A tyrosine lay amid the strands of the target, the hemin binding protein from Legionella, with acidic side chains to one side and a hydrophobic, proline-bearing loop to the other. An 88-residue helical minibinder was modelled against this site. All structures and binding outcomes here came from computation, and none was measured at the bench.

Target sequence: MKQFFRFSSFMLAAVFCSQIFAEMPPRPDRCPKAAVIKATGLAYAELDEGEYTTYQIHNYGTANIWAFGLTGIHANSNQEALSIGYQALISLTGNPTPIPVTSENVWACVYSNGAGLMSLAITPLPVARLNKSFKLHSLS

Starting binder: SLEAELRRFFDTLSPDDQRRFREAMRTNGGDSSLVVRLFREYREMFAASADEDDLSPEERERIRAVRRFLKRLFLRMLFEQARRRRQQ

The predicted pose of the binder on its target:
């Protein structure tokens, strides 16, 4: 009787533990260096719900493709948002390690800047994962 | 259903993003299966989301920023794919 209940509890715990460990993409070896992010610059500014995000997509000398962005920018145009982003980028600092953002199924690198904007690099990108999973050659 | 989720996602977009999204749908020759597949992969990034009520304010702010960033990346990639197809 007691051995049977212990075996059942063990089986349930083992199944649960297996499910907990599934499905994060591989951890990147390293985060982009802040100096390389600064040298590469920003390419895009996009407004969403009253705030701009300025960002770039690049490998930054790593084995991964990253999107680096500065969020929460208040501006009256894309050009003004990019200018604000570039000013914050001058002071970009930090030597992060990749942290998991499990709810979004990505890895993130968090940096600091003199403007106090949220600045982070994320990997993998939606297109990269879709290309790998479904061979969406038409996107390339 | 996935189509219902896609409609709800579309309804949250700005008028400009809705217009660009509809244009991307037309550029795929009226076949929305590619757009639906791309949306499924995007949505499944969030399907295993744990309860976020346990998170610190800093963690919640980070997650919201990441989620907003992923939305912009998905839309940009969709719109760029459609733009390249129009130029062929």
């Amino acid at each position: 009787m007691k051995q049977f209940f212990r075996f059942s509890s063990f089986m349930l715990a083992a199944v649960f533990c297996s499910q907990i460990f599934a499905e994060m993409p591989p951890r990147p070896d390293r985060c982009p260096k802040a100096a390389v992010i600064k040298a590469t610059g920003l390419a895009y500014a996009e407004l969403d719900e009253g705030e701009y995000t300025t960002y770039q997509i690049h490998n930054y000398g790593t084995a991964n493709i990253w999107a680096f962005g500065l969020t929460g920018i208040h501006a009256n145009s894309n050009q003004e948002a990019l200018s604000i982003g570039y000013q914050a980028l001058i002071s970009l600092t930090g030597n992060p390690t990749p942290i998991p953002v499990t709810s979004e199924n990505v890895w993130a690198c968090v940096y600091s800047n003199g403007a106090g904007l949220m600045s982070l690099a994320i990997t993998p990108l939606p297109v990269a994962r879709l290309n790998k999973s479904f061979k969406l050659h038409s996107l390339s | 259903s996935l189509e219902a989720e896609l409609r709800r996602f579309f309804d949250t977009l700005s008028p400009d993003d809705q217009r660009r999204f509809r244009e991307a749908m037309r550029t795929n020759g009226g076949d929305s299966s590619l757009v639906v597949r791309l949306f499924r992969e995007y949505r499944e990034m969030f399907a295993a989301s744990a309860d976020e009520d346990d998170l610190s304010p800093e963690e919640r702010e980070r997650i919201r920023a990441v989620r907003r960033f992923l939305k912009r990346l998905f839309l940009r990639m969709l719109f760029e794919q459609a733009r390249r197809r129009r130029q062929q």

The binder made most of its contacts through helix 4. Its Phe69 and Leu73 flanked that tyrosine, the target's Tyr55, while its basic side chains paired with the target's Glu46, Asp48 and Glu104. Helix 3 leaned on the target's Pro126, Arg129 and Leu130. Each trial mutated the parent, meaning the best binder so far, and was judged against it.

In trial 1, the Ile63Arg/Phe74Gln change was predicted to hurt binding badly. Both positions lay on helix 4. Arg63 rested against the target's Glu104 as isoleucine had, without forming a salt bridge, and Gln74 pressed on the target's Pro126, which phenylalanine had only grazed. The binder also shifted. Trading two hydrophobic side chains for polar ones may have unsettled the helix, but the contacts alone did not explain the loss.

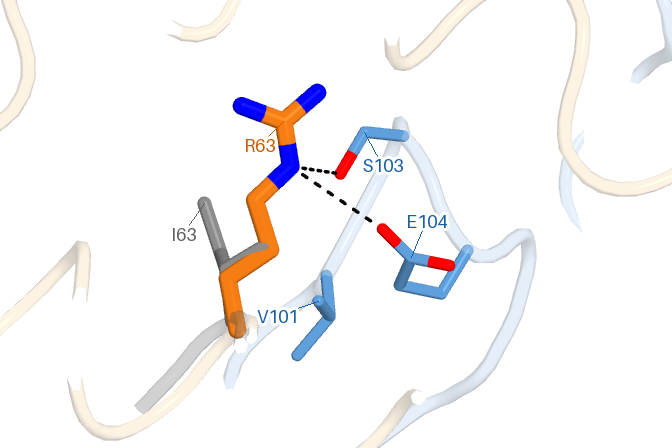
Ile63Arg near the target's Val101, Ser103 and Glu104, with the old side chain gray, the new one orange and target residues blue. In every panel, a dashed line is a polar contact in that particular model; some don't hold up in repeat predictions, and the text doesn't count them.

Trial 2 introduced Glu41Asp/Phe46Gln on helix 3, and the modelled binder held the target much as the parent did. The shorter Asp41 still reached the target's Leu130. Gln46 replaced ring packing against the target's Glu104 with a hydrogen bond, apparently an even exchange beside a charged residue. Neither mutation was kept.

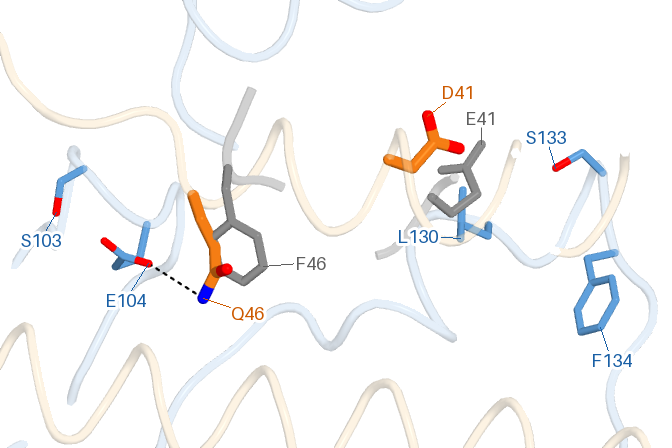
Glu41Asp/Phe46Gln with the target's Glu104 and Leu130.

Trial 3, Glu61Asp/Phe69Tyr, was flagged for a large predicted loss of affinity. Asp61 nearly lost touch with the target's Met118. Tyr69 hydrogen-bonded to the target backbone at Gly69 and Leu120, but gave up the phenylalanine's contacts with Tyr55, Ala67 and Phe68 of the target. Satisfying the hydroxyl may have drawn the ring out of its hydrophobic seat.

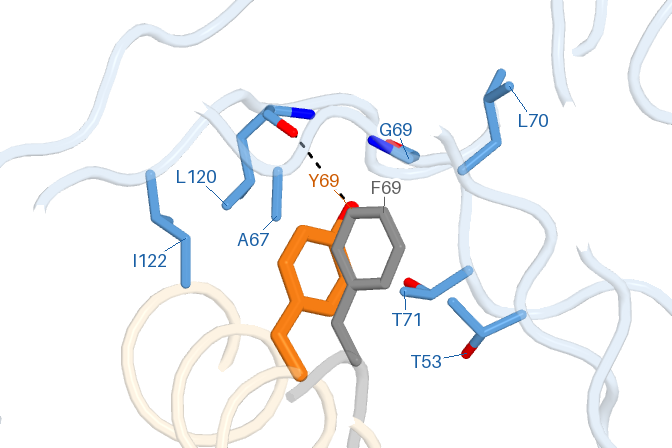
Phe69Tyr among the target's Thr53, Gly69, Thr71, Leu120 and Ile122.

By the calculation, Met45Gln/Met77Phe appeared to boost binding in trial 4. On helix 3, Gln45 kept the methionine's contact with the target's Pro126, left Arg129 and added a hydrogen bond to the backbone of the target's Glu104. On helix 4, Phe77 reached the target's Arg129 and Leu130, where methionine had touched Val127. The binder shifted, and its Glu41 left the target's Leu130. Either the polar anchor or the broader hydrophobic face could have helped, and the pair became the new parent.

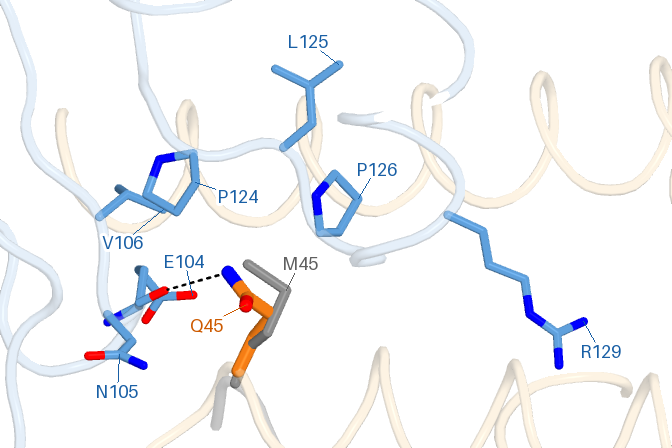
Met45Gln beside the target's Glu104, Asn105, Pro126 and Arg129.

With Phe69Trp/Arg72Lys in trial 5, the model showed looser binding. Tryptophan kept most of the phenylalanine's neighbors but lost the target's Leu120. Lys72 hydrogen-bonded to the backbone of the target's Leu47, yet formed neither of the arginine's salt bridges to Glu46 and Asp48. The binder's Arg68 also lost its bridge to the target's Asp48. Weaker charge pairing and an oversized ring were both plausible causes.

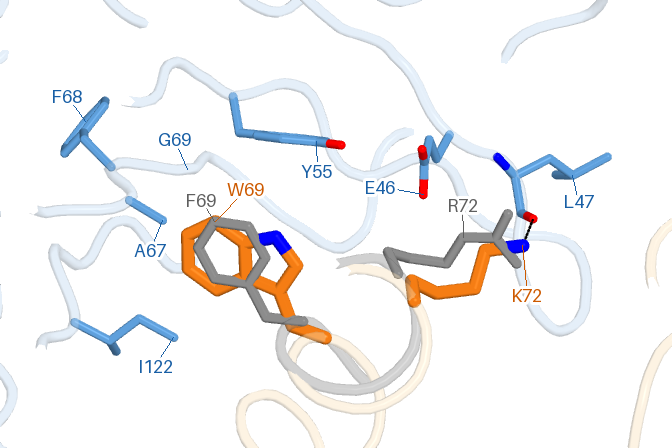
Phe69Trp/Arg72Lys with the target's Glu46, Leu47, Tyr55 and Ile122.

The Leu38Val/Ala47Leu change of trial 6 was predicted to hurt binding. On helix 3, Val38 met the target's Leu130, whereas leucine had only brushed Val127 and Arg129. In the following loop, Leu47 lost the alanine's backbone-to-backbone hydrogen bond with the target's Ser103. The binder moved and its Phe77 came off the target's Arg129 and Leu130, which probably outweighed the valine's new contact.

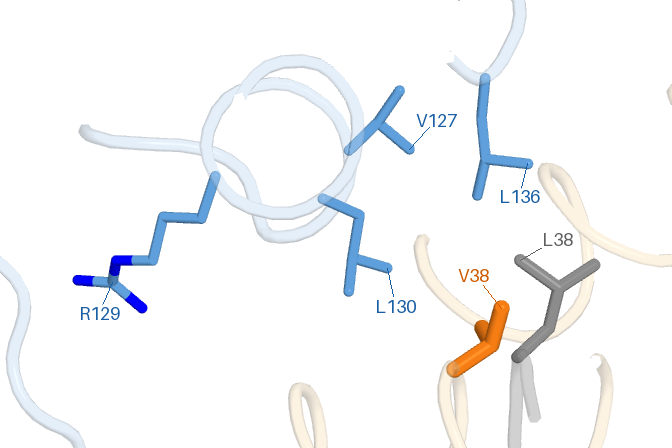
Leu38Val near the target's Val127, Arg129 and Leu130.

Given Phe69Gln/Phe77Met in trial 7, the binder was expected to hold the target far more loosely. No reliable placement emerged, so new contacts could not be read. Methionine at 77 had been workable in the starting design, which cast suspicion on Gln69, a polar amide replacing the ring that had sat among the target's Tyr55, Ala67, Leu120 and Ile122.

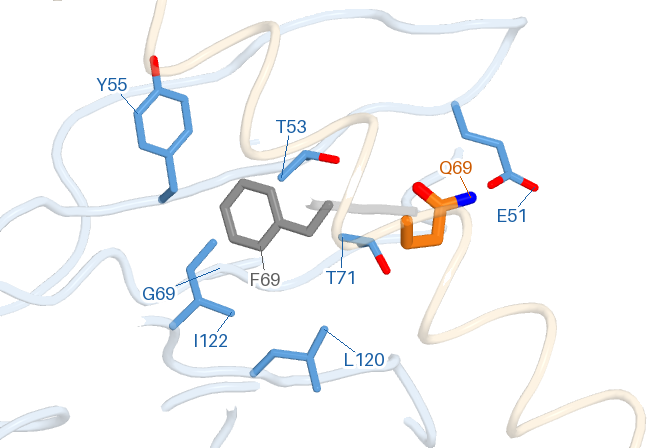
Phe69Gln with the target's Thr53, Tyr55, Leu120 and Ile122.

Trial 8, Arg62Trp/Lys71His, drew a flag for a steep predicted drop in affinity. Here too the model could not place the binder with confidence. In the parent, Arg62 on helix 4 had lain against the target's Ile99, and Lys71 had formed a salt bridge with the target's Asp48. Crowding by the rigid indole or loss of that charge might have been responsible.

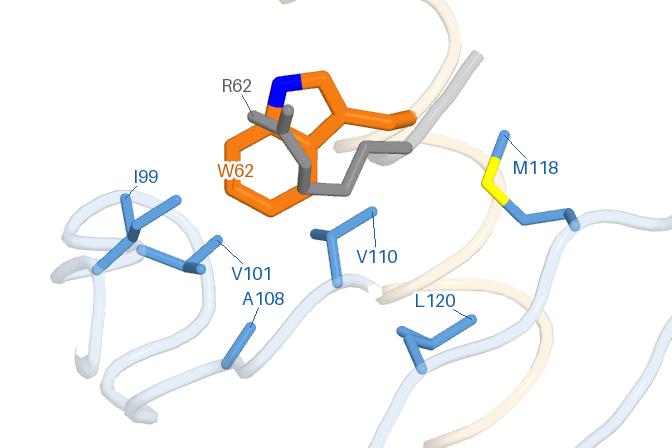
Arg62Trp near the target's Ile99, Val101, Val110 and Leu120.

In the computed result for trial 9, Glu41Tyr/Gln45Arg appeared to compromise binding severely. Glu41 had touched the target's Val127 and Ala128 and hydrogen-bonded to the latter's backbone, whereas Tyr41 only leaned on Pro126. Arg45 lost the glutamine's hydrogen bond to the backbone of the target's Glu104 and merely skimmed that stretch. The binder shifted, suggesting that these larger side chains could not anchor helix 3 in the same way.

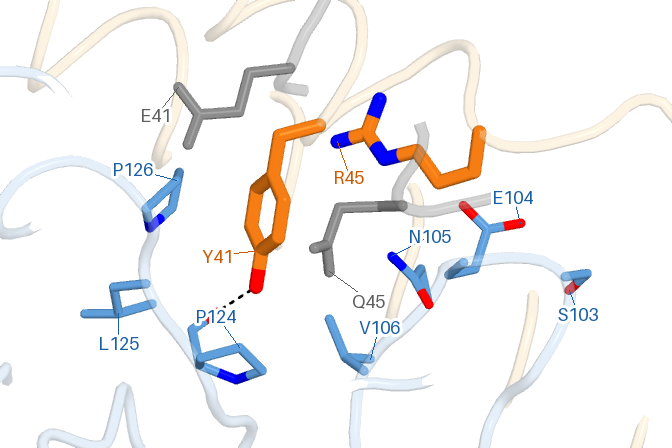
Glu41Tyr/Gln45Arg, with the old binder laid onto the new pose, near the target's Glu104, Asn105 and Pro126.

Introducing Glu61Ile/Lys71Gln in trial 10 gave looser modelled binding. Ile61 scarcely reached the target's Met118, on which glutamate had rested. Neutral Gln71 lost the salt bridge to the target's Asp48 and found no lasting partner. The binder's Arg72 also lost its bridges to the target's Glu46 and Asp48, so the cost may have come from loosening the whole charged cluster.

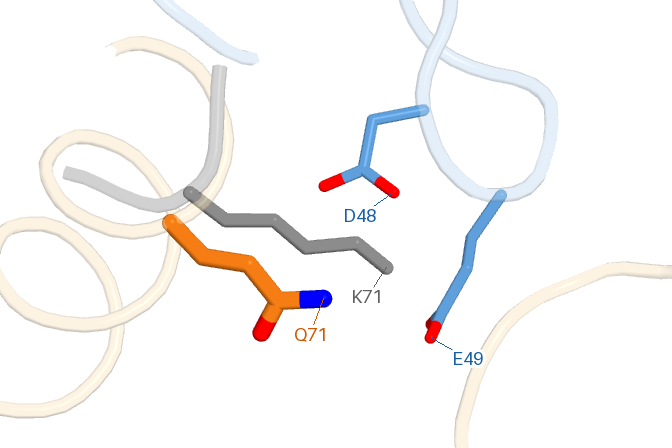
Lys71Gln beside the target's Asp48 and Glu49.

In trial 11, the Leu73Met/Arg84Ser change was predicted to hurt binding greatly. Position 84, near the end of helix 4, had no stable target contact before or after. Met73 kept the leucine's contacts with the target's Tyr55, Ile57 and Pro126 but lost Ala67. Branched leucine probably filled this hollow better, although the visible change was small for so large a loss.

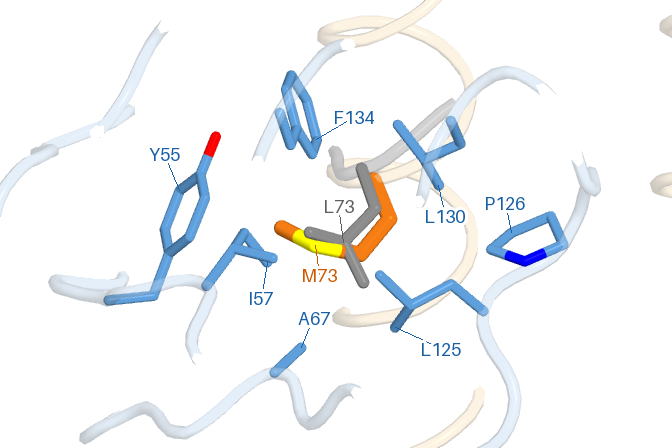
Leu73Met among the target's Tyr55, Ile57, Ala67 and Pro126.

With Ala65Val/Arg76His in trial 12, the binder was predicted to grip the target more tightly. Val65 settled against the target's Thr71 and Met118, which alanine had hardly reached. His76 gave up the arginine's salt bridge to the target's Glu46, but kept its packing on Tyr44 and Tyr55 and its hydrogen bond to Tyr55, and added Ile57. Closer packing at either position could explain the gain.

The charges also rearranged. The binder's Arg20 took up the target's Glu46 and its Glu41 paired with the target's Arg129, while its Arg68 and Lys71 lost their bridges to the target's Asp48. This variant became the parent.

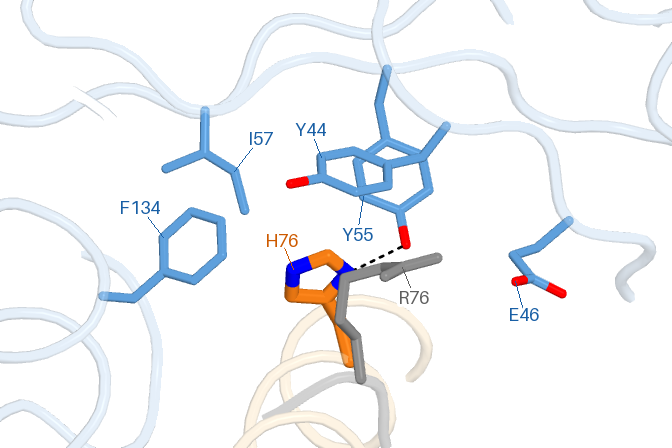
Arg76His with the target's Tyr44, Glu46, Tyr55 and Ile57.

For trial 13, Tyr42Phe/Arg68Lys, the model flagged a loss of affinity. On helix 3, Phe42 lost the tyrosine's faint contact with the target's Pro126 and Val127. Arg68 had bridged the target's Glu49 and Glu51, but Lys68 held only Glu51, consistent with a single amine spanning less than a guanidinium group. The binder's Phe77 also slipped off the target's Leu130 and Phe134 toward Leu136.

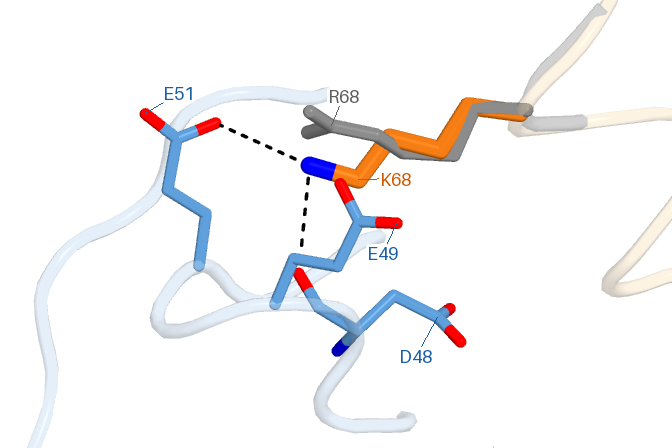
Arg68Lys facing the target's Asp48, Glu49 and Glu51.

Going by the prediction, Arg67Tyr/Phe77Tyr appeared to compromise binding heavily in trial 14. No trustworthy pose was found. Tyr67 removed the charge that had paired with the target's Glu104. Tyr77 added a hydroxyl to a ring that by now nestled among the target's Ile57, Leu125, Pro126, Val127, Leu130 and Phe134. Burying a polar group there could have been costly, but the two effects could not be separated.

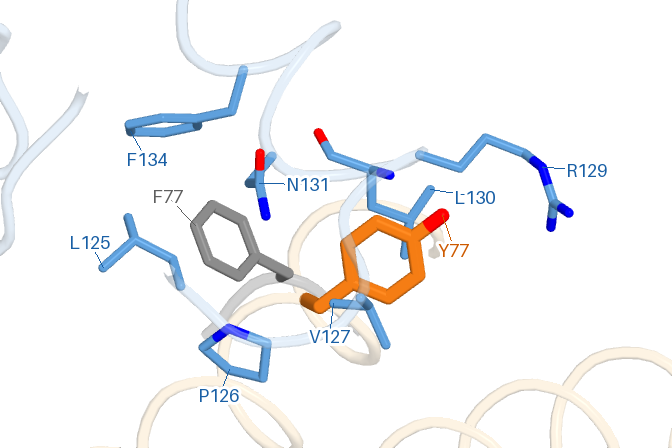
Phe77Tyr, with the variant laid onto the earlier design's pose, among the target's Leu125, Val127, Leu130 and Phe134.

When trial 15 brought in Arg20Lys/Arg62Leu, predicted binding held steady. On helix 2, Lys20 kept only a faint contact with the target's Glu46 in place of a salt bridge. Leu62 lightly brushed the target's Ile99, Val101, Val110 and Leu120, where arginine had rested on Ile99. Neither arginine seemed essential, and the parent stayed unchanged.

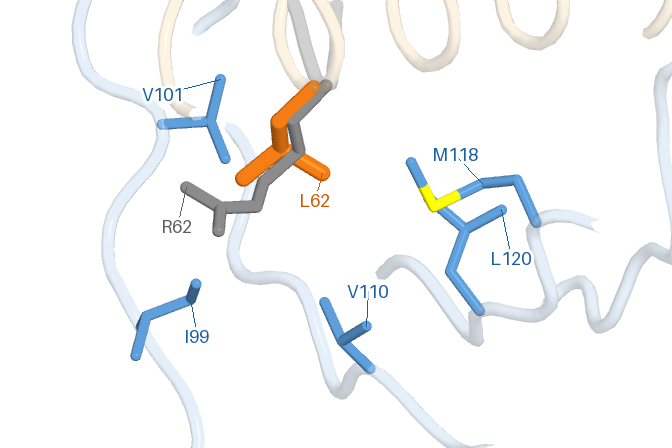
Arg62Leu near the target's Ile99, Val101, Val110 and Leu120.

The Arg37Ala/Arg67Met change in trial 16 was expected to hurt binding. Position 37 on helix 3 had no lasting target contact in either form. Met67 still lay against the target's Glu104 but could not form a salt bridge, and the binder's Phe74 and Phe77 each lost a hydrophobic contact. Together with the tyrosine variant, this suggested that position 67 benefited from a positive charge.

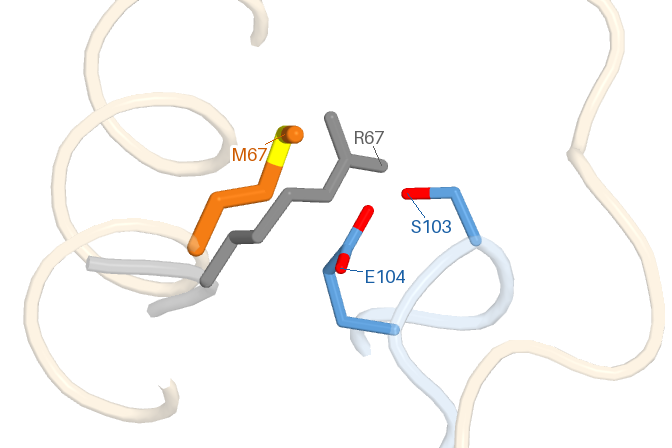
Arg67Met beside the target's Ser103 and Glu104.

Carrying Glu3Asp/Arg7Glu in trial 17, the modelled binder bound about as well as the parent. Both positions lay on helix 1 and made no stable target contact before or after, which probably explained why even a charge reversal was tolerated. The mutations were not kept.

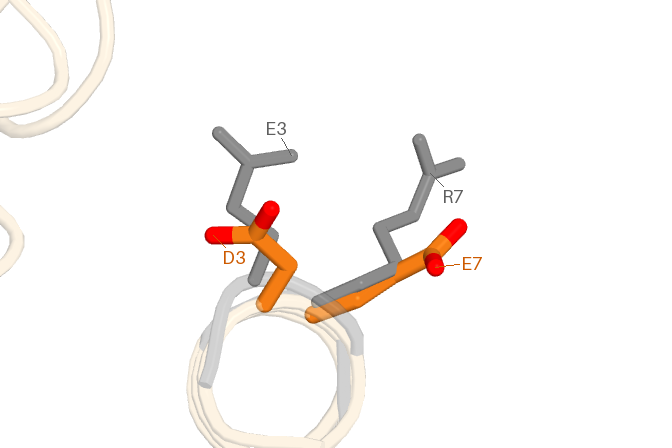
Glu3Asp/Arg7Glu, with no target residue close enough to be drawn.

Trial 18, Phe69Met/Leu73Tyr, was flagged for a major computed loss of affinity. Met69 no longer reached the target's Thr53 or Tyr55. Tyr73 kept the target's Ile57 but exchanged Tyr55, Ala67, Ile122 and Pro126 for Leu125 and Val127, as though too large for the leucine's place. The binder's His76 also lost its hydrogen bond to the target's Tyr55. New contacts at the margins apparently could not make up for leaving that tyrosine.

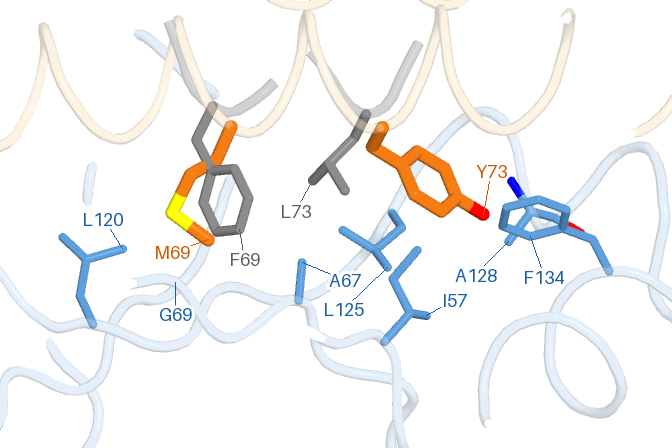
Phe69Met/Leu73Tyr with the target's Ile57, Ala67, Leu120 and Leu125.

In the model for trial 19, Arg20Tyr/Arg68Lys appeared to compromise binding sharply. Tyr20 lost the salt bridge to the target's Glu46, and Lys68 only grazed the target's Asp48, Glu49 and Glu51. The binder's Arg72 lost its bridge to the target's Asp48, although Lys71 regained one. Since weakening the contact at position 20 had been tolerated earlier, the lysine at 68 or the combined loss of charge pairs was the likelier cause.

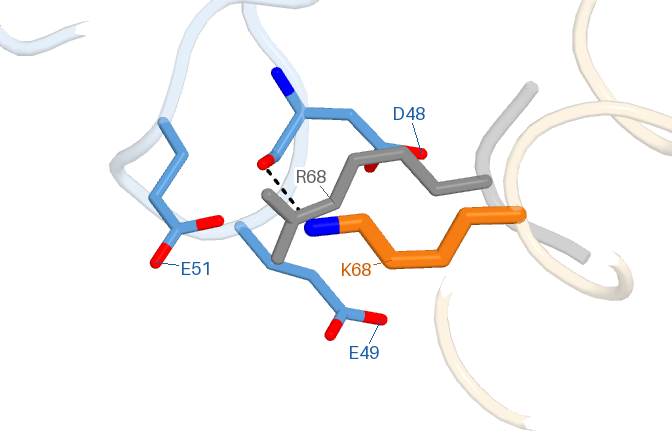
Arg68Lys alongside the target's Asp48, Glu49 and Glu51.

The best design overall was the trial 12 variant, carrying Met45Gln/Ala65Val/Arg76His/Met77Phe. It was predicted to bind far better than the starting design, with a confidently modelled interface.

Final binder: SLEAELRRFFDTLSPDDQRRFREAMRTNGGDSSLVVRLFREYREQFAASADEDDLSPEERERIRVVRRFLKRLFLHFLFEQARRRRQQ

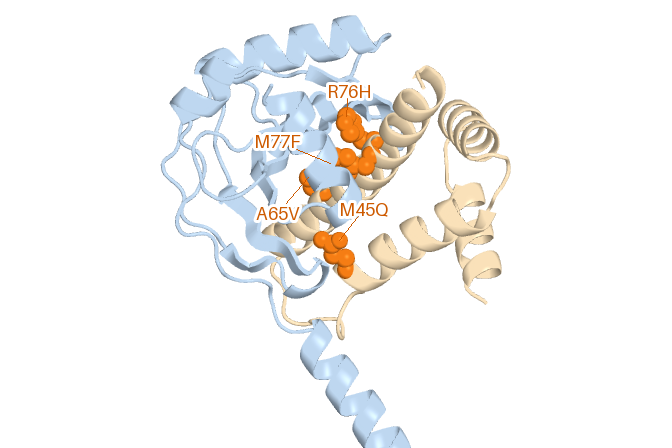
The final complex, with the target pale blue, the binder pale orange and side chains that differ from the start as orange spheres.

The predictions favored a hydrophobic ridge along binder helix 4. Phe69 fitted among the target's Tyr55, Ala67, Leu120 and Ile122, Leu73 lay between its Tyr55, Ile57 and Pro126, and Phe77 met its stretch from Leu125 to Phe134. Beside that ridge, the favored binder had a small branched Val65 against the target's Thr71 and Met118, a His76 ring hydrogen-bonded to the target's Tyr55, and a neutral, polar Gln45 against the target backbone near Glu104 and Asn105. Around the rim, the predictions favored arginines: Arg67 for the target's Glu104, Arg68 for its Glu49 and Glu51, and Arg72 for its Glu46 and Asp48.

Because mutations came in pairs, each single preference remained an inference. On that footing, the predictions argued against replacing Phe69 or Leu73, adding a hydroxyl at 77, placing bulky residues at 41 and 45 together, removing the charge at 67, or swapping Arg68 or Arg72 for lysine. They left more freedom on helix 1, away from the target.